The antibody covers a patch of a bacterial SnoaL-like domain-containing protein where a short helix meets several strands and their connecting loops. The surface mixes arginines with aromatic and small hydrophobic side chains.

Target: MHTSDATAELLQVVQRWHRAVNDRDVDRLLELAGPDIEVVGPRSTSRGRQVLADWLQRAGLSYVPGRWFTDGAERVVVEEQVTWRDVATGDLVDEKVVASRFRVSAGVVTCYSRHDDLPSALDSAGLGEADQVEAPRMD

Starting antibody Fv: VH: EVQLVQSGAEVKKPGESLKISCKGSGYRSPLYLIGWVRQMPGKGLEWMGFINTFFSIINYAPSFQGQVTISADKSISTAYLQWSSLKASDTAMYYCARDKEESFVFYGDSWGQGTLVTVSS VL: DIQMTQSPSSLSASVGDRVTITCRASQSIYNSLAWYQQKPGKAPKLLIYAADTLESGVPSRFSGSGSGTDFTLTISSLQPEDFATYYCQQTLSSSETFGQGTKVEIK

Modelled complex:
């Protein structure tokens, strides 16, 4: 699938989001978030950038993007490998394939939700397997 | 099942130091996030702060900043609450708690049994 | 800093009564609200999270409602084992403030 300039920009926002989370770079993450961002977790929906800042302090995870899906305009779903490791030993504690859904508008993420699996994220976003695109390049 | 086991009751004098512990056990979940809660005799629950043991990040509630030290020993899955100089007003039950789901917001769904600290002359 | 105000501070009720406890936040916390039960000499137990979602293993006679600033815990038919103190907690910010508690006594 050929990626337009607009689609490439969309995917780059989400790629930078993943990098900011993995780097624990709060300032960069908040620059990528709309001021009223909706944050949809497994237990609750919250709003505002402060939720993300607090979340980075709490979360004991790292994720690696896998398959990418988009409508080319505002919706992005990313399949992710998540690992949890024992901090004392480095041993793998758990490992899962999960998915995240993003809505991007005007260069910032306005909705971020975590899903237990890819089908749930795709259904939530109104996307399907045919919407798969190549992963964005590192910029 | 994750269990949080706290160190035993303490009787101390003002000015003494103290370090109490909260050890996580359970085969399915490392203790990445441990919160601390104070309950003074006959009073309600007060949030003190938390530690993320995965990244060694510590956050204190404003009224507890500078009053206590939250720490952890990663090698034994244990979080600590520590005073350098106890006051009589530190007499309370101290609980540790965690959120098993690692959600965006904290819900204390697992709690230690509590550690009673008594500080008196 | 988000202040949580519970009412009443205590109440007495009979087995079978409907009991209602309220909690008010000083600013909107959306649905980021938990309810805990604490029995004498025991650690708190999570009852309700996200304002209205029952924690696993909690009897269905407990329910939560509300959003924004005003929240309610309801026990539809009080049982002898429900003698306890109940606390709300805002979970929107990292300071995670508790209400002062409501003691429920069985007549």
């Amino acid at each position: 699938m050929h990626t337009s300039d607009a689609t490439a920009e969309l995917l780059q926002v989400v790629q930078r989001w993943h990098r900011a989370v993995n780097d624990r770079d709060v300032d960069r993450l908040l620059e990528l978030a709309g001021p009223d961002i909706e944050v949809v977790g497994p237990r609750s929906t919250s709003r505002g950038r402060q939720v993300l800042a607090d979340w980075l302090q709490r979360a004991g995870l790292s994720y690696v993007p896998g398959r990418w899906f988009t409508d080319g305009a505002e919706r992005v779903v990313v399949e992710e490998q998540v690992t949890w490791r024992d901090v004392a030993t480095g041993d793998l504690v758990d490992e899962k394939v999960v998915a995240s859904r993003f809505r991007v508008s005007a260069g910032v993420v306005t909705c971020y939700s975590r899903h237990d699996d890819l089908p749930s994220a795709l259904d939530s976003a109104g996307l399907g397997e045919a919407d798969q695109v190549e992963a964005p390049r590192m910029d | 099942e994750v269990q949080l086991v706290q160190s035993g009751a303490e009787v101390k004098k003002p000015g003494e130091s103290l370090k109490i512990s909260c050890k996580g056990s359970g085969y399915r979940s490392p203790l990445y996030l441990i919160g601390w809660v104070r309950q003074m005799p006959g009073k309600g629950l007060e949030w003190m702060g938390f530690i993320n043991t995965f990244f060694s990040i510590i956050n204190y509630a404003p009224s507890f900043q500078g009053q206590v030290t939250i720490s952890a020993d990663k090698s034994i899955s244990t979080a600590y609450l520590q005073w350098s100089s106890l006051k009589a007003s530190d007499t309370a039950m101290y609980y540790c708690a965690r959120d098993k789901e690692e959600s965006f917001v904290f819900y204390g769904d697992s709690w230690g049994q509590g550690t009673l600290v008594t500080v008196s002359s | 800093d988000i202040q949580m105000t519970q009412s009443p501070s205590s109440l007495s009720a009979s087995v079978g009564d409907r009991v209602t406890i309220t909690c008010r936040a000083s600013q909107s916390i959306y649905n980021s609200l938990a309810w805990y039960q604490q029995k004498p000499g025991k650690a708190p137990k999570l009852l309700i999270y996200a304002a209205d979602t029952l924690e696993s293993g909690v009897p269905s006679r407990f329910s939560g409602s509300g959003s924004g600033t005003d929240f309610t815990l309801t026990i539809s038919s009080l049982q002898p084992e429900d003698f306890a103190t109940y606390y709300c907690q805002q979970t929107l910010s990292s300071s995670e403030t508790f209400g002062q508690g409501t003691k429920v006594e069985i007549k």

All structures and effects on binding here are computed, reflecting a prediction model's view of the interface rather than any measurement. Numbering runs sequentially along each chain, not by an antibody scheme. Antibody residues are labelled heavy-chain or light-chain, and all others belong to the target. Each variant is compared with the template, the best design so far.

The first variant combines heavy-chain F55K and F106P with light-chain Y30L and E96M. The old residues respectively pack on Arg24 and Gly60, graze Arg58, lean on Arg47 and form a salt bridge with Arg58. The set is predicted to destabilize the complex severely, and no reliable pose emerges. A lysine beside Arg24 and the loss of an acid at Arg58 are both plausible culprits.

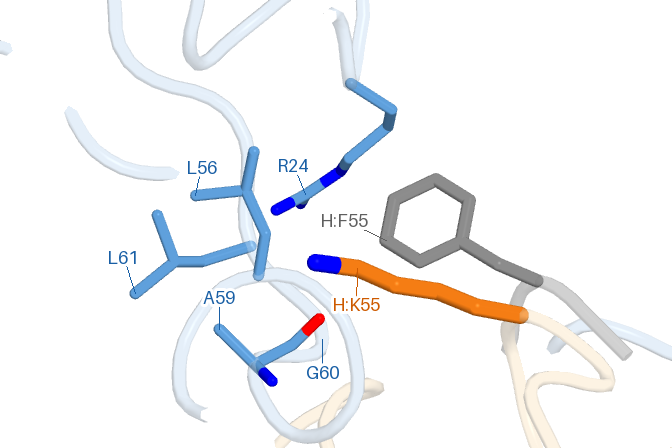
Heavy-chain F55K laid onto the template's pose near Arg24 and Gly60, with the old side chain gray, the new one orange and target residues blue. In every panel, a dashed line is a polar contact in that particular model; the discussion ignores those that don't recur across predictions.

Heavy-chain I57T makes a CDR-H2 residue resting on Gln57 smaller and more polar. This is predicted to destabilize the complex. Threonine finds no lasting contact, probably because it offers too little hydrophobic surface.

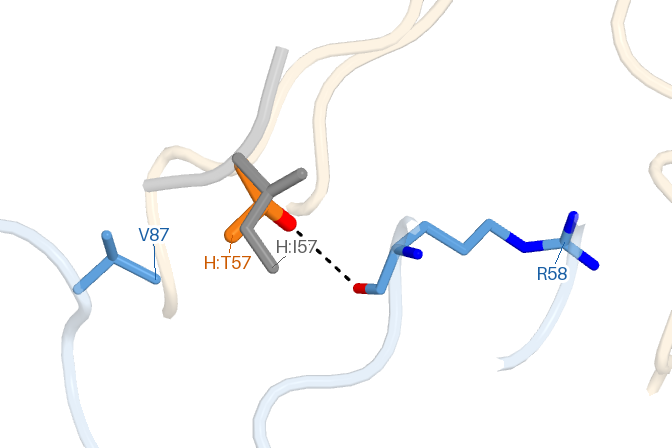
Heavy-chain I57T, with Arg58 and Val87.

Light-chain S94G alters a CDR-L3 residue whose backbone hydrogen-bonds to Asp54. The prediction is a less stable complex. Heavy-chain Phe104 gains Val51, but that hydrogen bond disappears, as does the salt bridge from light-chain Glu96 to Arg58. Glycine may leave the loop too flexible to hold them.

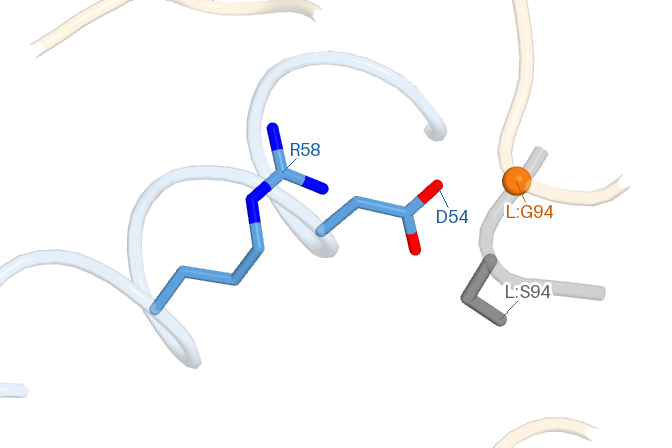
Light-chain S94G, with Asp54 and Arg58.

Next come heavy-chain P30A, F55Y and S103D with light-chain S94T. The old residues respectively graze Val93, pack on Arg24 and Gly60, brush Arg43 and Trp55, and bond to Asp54. Together the changes are predicted to stabilize the complex, and this becomes the template. Heavy-chain Tyr55 keeps its packing and adds a hydrogen bond to Arg24, while heavy-chain Asp103 pairs with Arg43 and hydrogen-bonds to Ser44. Light-chain Thr94 packs on Asp54, and heavy-chain Ala30 only skims Asp86. Better polar pairing may help, but no change can be credited alone.

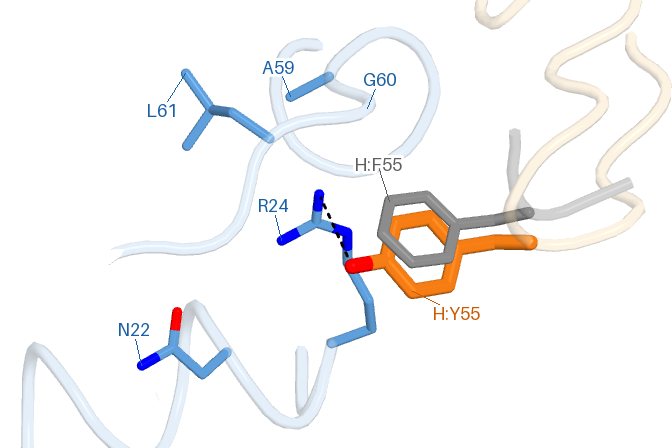
Heavy-chain F55Y, with Asn22, Arg24 and Gly60.

Heavy-chain D103G removes the new acid that engages Gly41, Arg43 and Ser44. Predicted stability is essentially unchanged, and the aspartate stays. Glycine makes only glancing contacts, so those polar bonds seem to add little net benefit, perhaps because water competes for them.

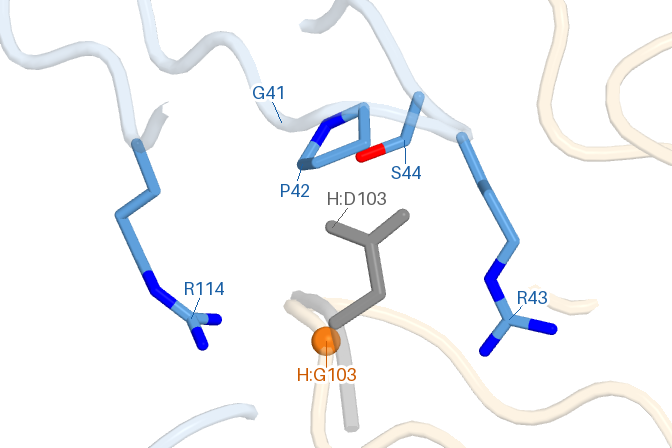
Heavy-chain D103G, with Gly41, Arg43 and Ser44.

Heavy-chain R28N, T53I, I57V and F106G are made together. The arginine packs on Trp84 and Val93 and pairs with Asp94, the threonine grazes Val87, the isoleucine rests on Gln57, and the phenylalanine brushes Arg58. A large destabilization is predicted. The pose shifts, heavy-chain Asn28 and Ile53 have no stable partners, and heavy-chain Val57 moves to Arg58. Shortening several side chains at once may remove too much support.

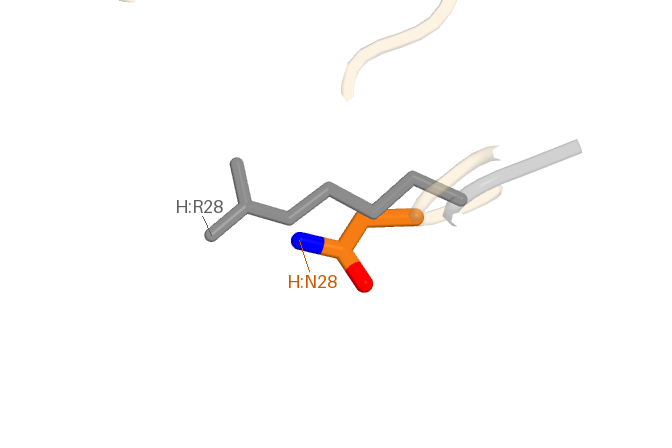
Heavy-chain R28N, with no target residue near enough to draw.

Another variant joins heavy-chain R28H, E102W and F104K to light-chain A50Q. The arginine pairs with Asp94, the glutamate hydrogen-bonds to Trp84, and the alanine grazes Arg43. The phenylalanine nestles among Val39, Val40, Trp55, Tyr112 and Arg114. These changes are predicted to destabilize the complex greatly, leaving no dependable pose. Lysine in that largely hydrophobic pocket is the obvious suspect, though it is not tested alone.

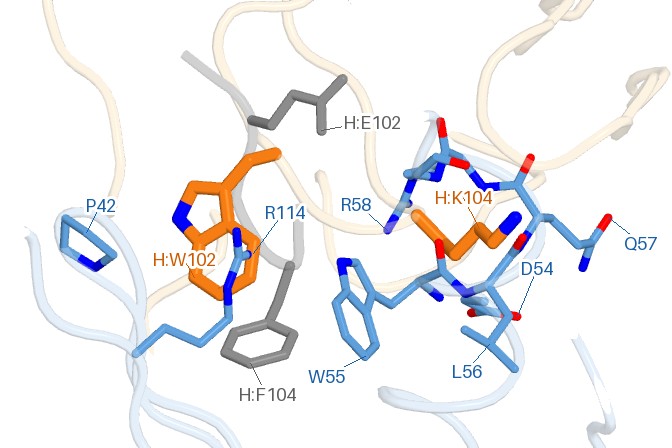
Heavy-chain F104K and E102W laid onto the template's pose, with Trp55, Arg58 and Arg114.

Heavy-chain I57V, now by itself, trims one carbon from the side chain on Gln57. The complex is predicted to lose stability. Valine still reaches Gln57, but light-chain Asn31 loses Thr45. As with threonine, a shorter side chain seems to support the pose less well.

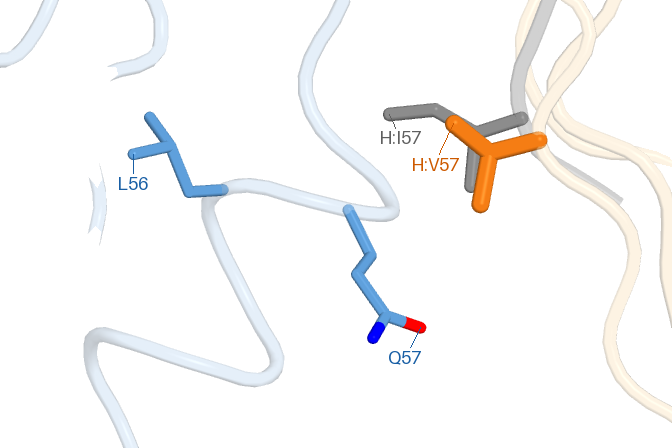
Heavy-chain I57V, with Leu56 and Gln57.

Heavy-chain Y32K, Y55L, E102D and Y107I each replace a hydrogen-bonding residue, whose partners are respectively the Arg85 backbone, Arg24, Trp84 and the Arg43 backbone. The combination is predicted to destabilize the complex. Heavy-chain Lys32 now pairs with Asp94 and heavy-chain Asp102 with Arg114, while the leucine and isoleucine only pack. New salt bridges apparently fail to repay the lost rings and hydrogen bonds.

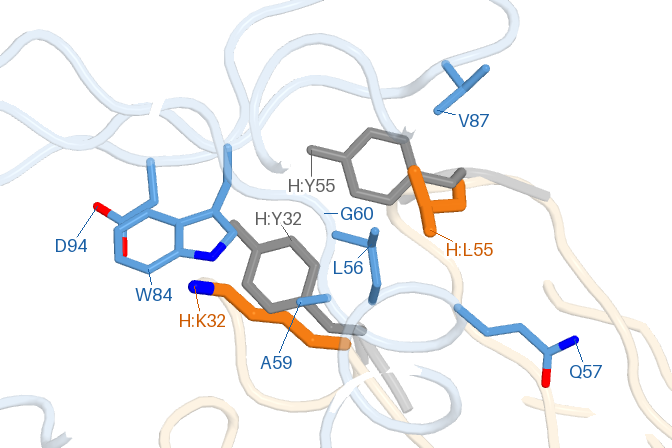
Heavy-chain Y55L and Y32K, with Gly60, Trp84, Val87 and Asp94.

Heavy-chain D99I puts a hydrophobic residue in place of a CDR-H3 acid paired with Arg43. It is predicted to stabilize the complex strongly and becomes the template. The isoleucine has no persistent target contact. Elsewhere, heavy-chain Tyr55 gains a hydrogen bond to Ser62, heavy-chain Ile57 reaches Arg24, and heavy-chain Tyr27 trades Asp94 for Val93. The benefit looks indirect: removing a charge at the base of the loop may let the antibody seat better.

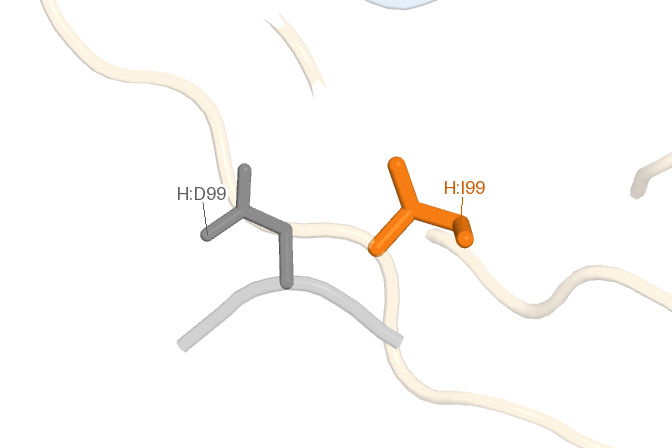
Heavy-chain D99I, with no target residue near enough to draw.

Light-chain T91I changes a residue whose backbone hydrogen-bonds to Arg58. Destabilization is predicted. The bond survives, so the contacts do not explain the result.

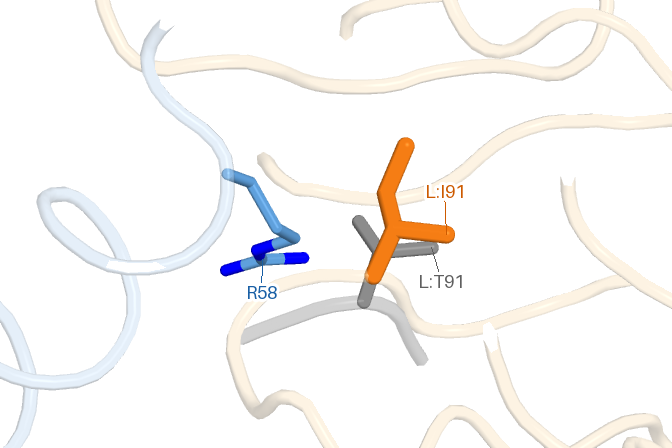
Light-chain T91I beside Arg58.

Heavy-chain Y27S, F50W and I57F accompany light-chain Y30K. The old residues pack respectively on Val93, on Gln57 and Arg58, on Arg24 and Gln57, and on Thr45 and Ser46. Predicted stability falls sharply. The larger aromatics keep the same partners and the lysine bonds to the Arg47 backbone, but the serine loses touch. Heavy-chain Asn59 also releases Gln57, and heavy-chain Phe104 releases Val40, suggesting that added bulk may disturb the fit.

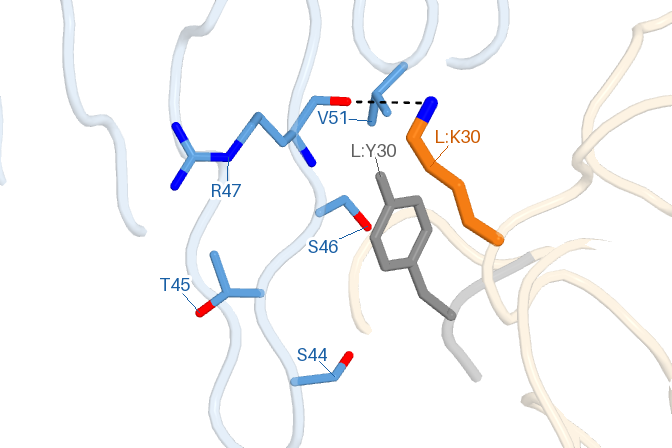
Light-chain Y30K, with Thr45, Ser46 and Arg47.

Heavy-chain A30Y enlarges a CDR-H1 residue that has no regular target partner. The complex is predicted to be about as stable as before. Tyrosine packs on Trp84 while heavy-chain Tyr27 leaves Val93, possibly an even exchange.

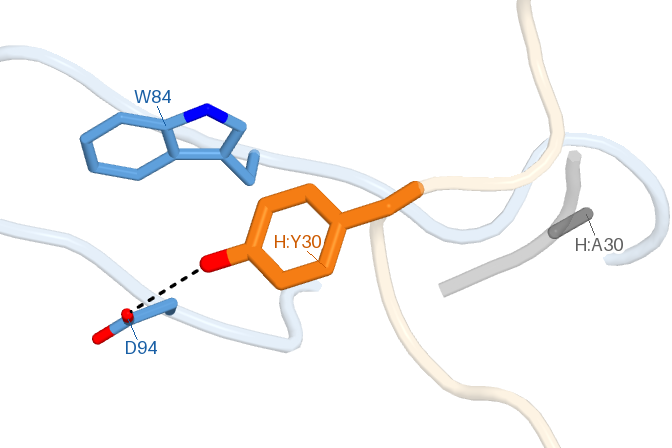
Heavy-chain A30Y, with Trp84 and Asp94.

Heavy-chain F54V removes a ring lying on Gly60 and Val87. This is predicted to be roughly neutral. Valine only skims both residues, so the ring's packing appears dispensable.

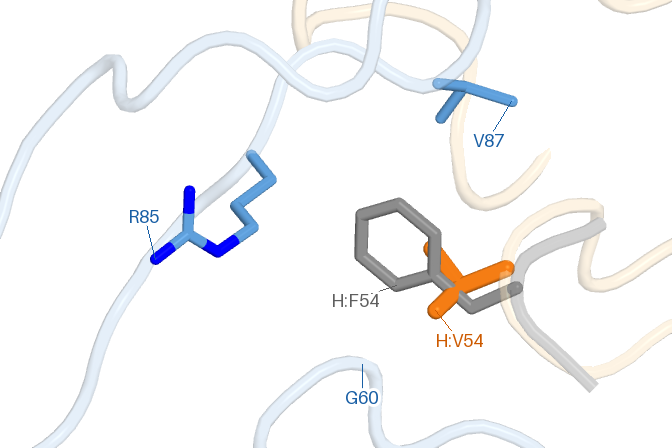
Heavy-chain F54V, with Gly60 and Val87.

Heavy-chain A30W places a still larger ring at the uncontacted alanine. Little change in stability is predicted. Tryptophan reaches Trp84, while light-chain Thr94 loses its bond to Asp54. Extra packing at this edge seems to bring no net gain.

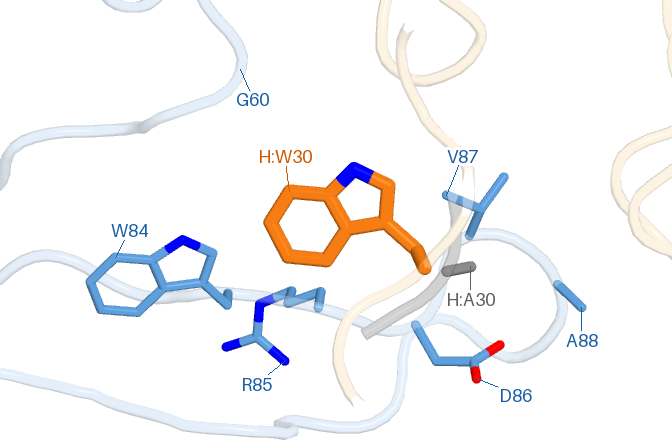
Heavy-chain A30W, with Trp84, Arg85 and Asp86.

Heavy-chain Y27I and L33Y are combined with light-chain Y30I and T94Y. The old residues touch, in order, Val93, Arg58, Thr45 and Ser46, and the helix face of Asp54, Gln57 and Arg58. The variant is predicted to destabilize the complex drastically, and its pose cannot be placed with confidence. The new tyrosines may crowd the helix, although the lost rings could also matter.

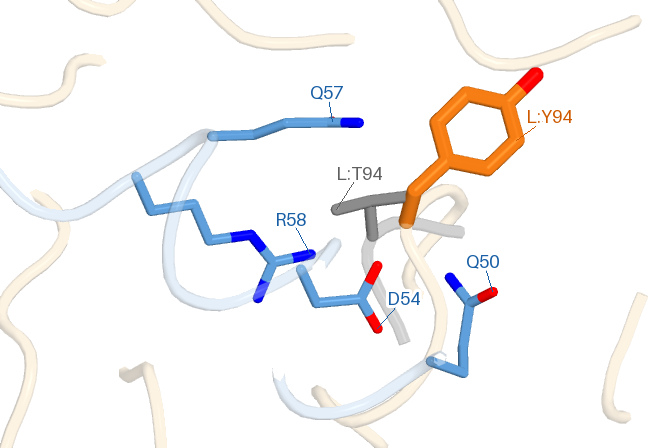
Light-chain T94Y, with Asp54, Gln57 and Arg58.

Heavy-chain A30P restores the starting proline where alanine makes no lasting contact. Predicted stability holds about level. Proline packs along Trp84, Arg85 and Asp86, and heavy-chain Tyr27 loses Val93, again suggesting a tolerant position.

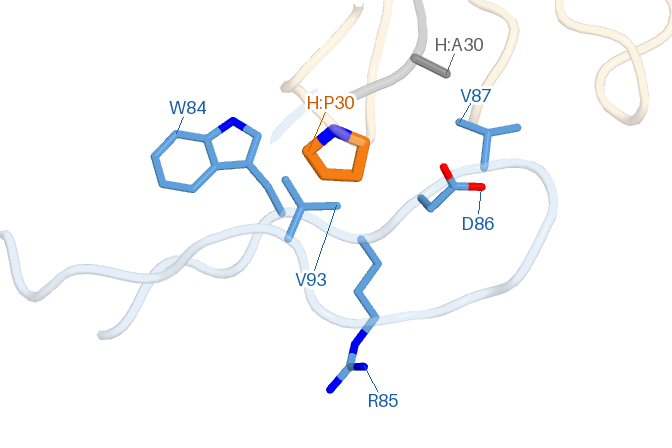
Heavy-chain A30P, with Trp84, Arg85 and Asp86.

The best design carries heavy-chain P30A, F55Y, D99I and S103D with light-chain S94T. Its interface is modelled with confidence, and it is predicted to form a much more stable complex than the starting antibody.

Its sequence: VH: EVQLVQSGAEVKKPGESLKISCKGSGYRSALYLIGWVRQMPGKGLEWMGFINTFYSIINYAPSFQGQVTISADKSISTAYLQWSSLKASDTAMYYCARIKEEDFVFYGDSWGQGTLVTVSS VL: DIQMTQSPSSLSASVGDRVTITCRASQSIYNSLAWYQQKPGKAPKLLIYAADTLESGVPSRFSGSGSGTDFTLTISSLQPEDFATYYCQQTLSTSETFGQGTKVEIK

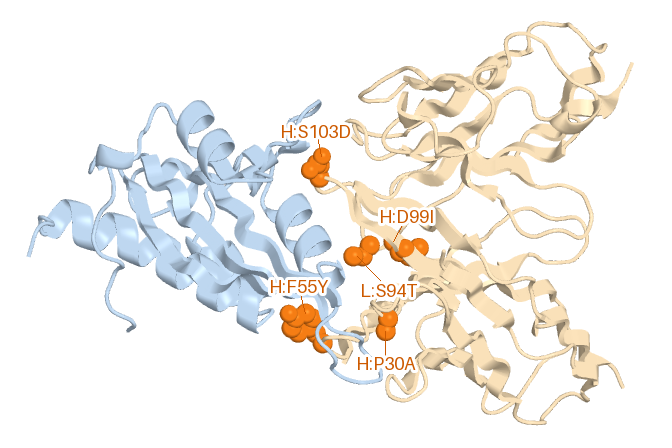
The whole final complex, with the target pale blue, the antibody pale orange and the side chains that differ from the start as orange spheres.

The predictions favor a close fit around the helix bearing Asp54, Gln57 and Arg58. Heavy-chain Leu33 and Phe50 pack there, heavy-chain Asn52 and the light-chain CDR-L3 backbone supply hydrogen bonds, and light-chain Glu96 answers the charge of Arg58. Heavy-chain position 57 prefers isoleucine to smaller residues, light-chain 91 prefers threonine to isoleucine, and light-chain 94 suits serine or threonine. Alongside, heavy-chain Phe104 fills the pocket by Trp55 and Tyr112, and heavy-chain Tyr55 offers a ring and hydroxyl to Arg24 and Ser62, though neither is tested in isolation.

Not every nearby arginine needs another acid. The predictions strongly favor isoleucine over aspartate at heavy-chain 99, with light-chain Asp52 pairing with Arg43 in the final model, while heavy-chain 30, 54 and 103 tolerate the changes tried. They argue against glycine at light-chain 94 and, less certainly, against lysine in the pocket or beside Arg24 and extra bulk against the helix.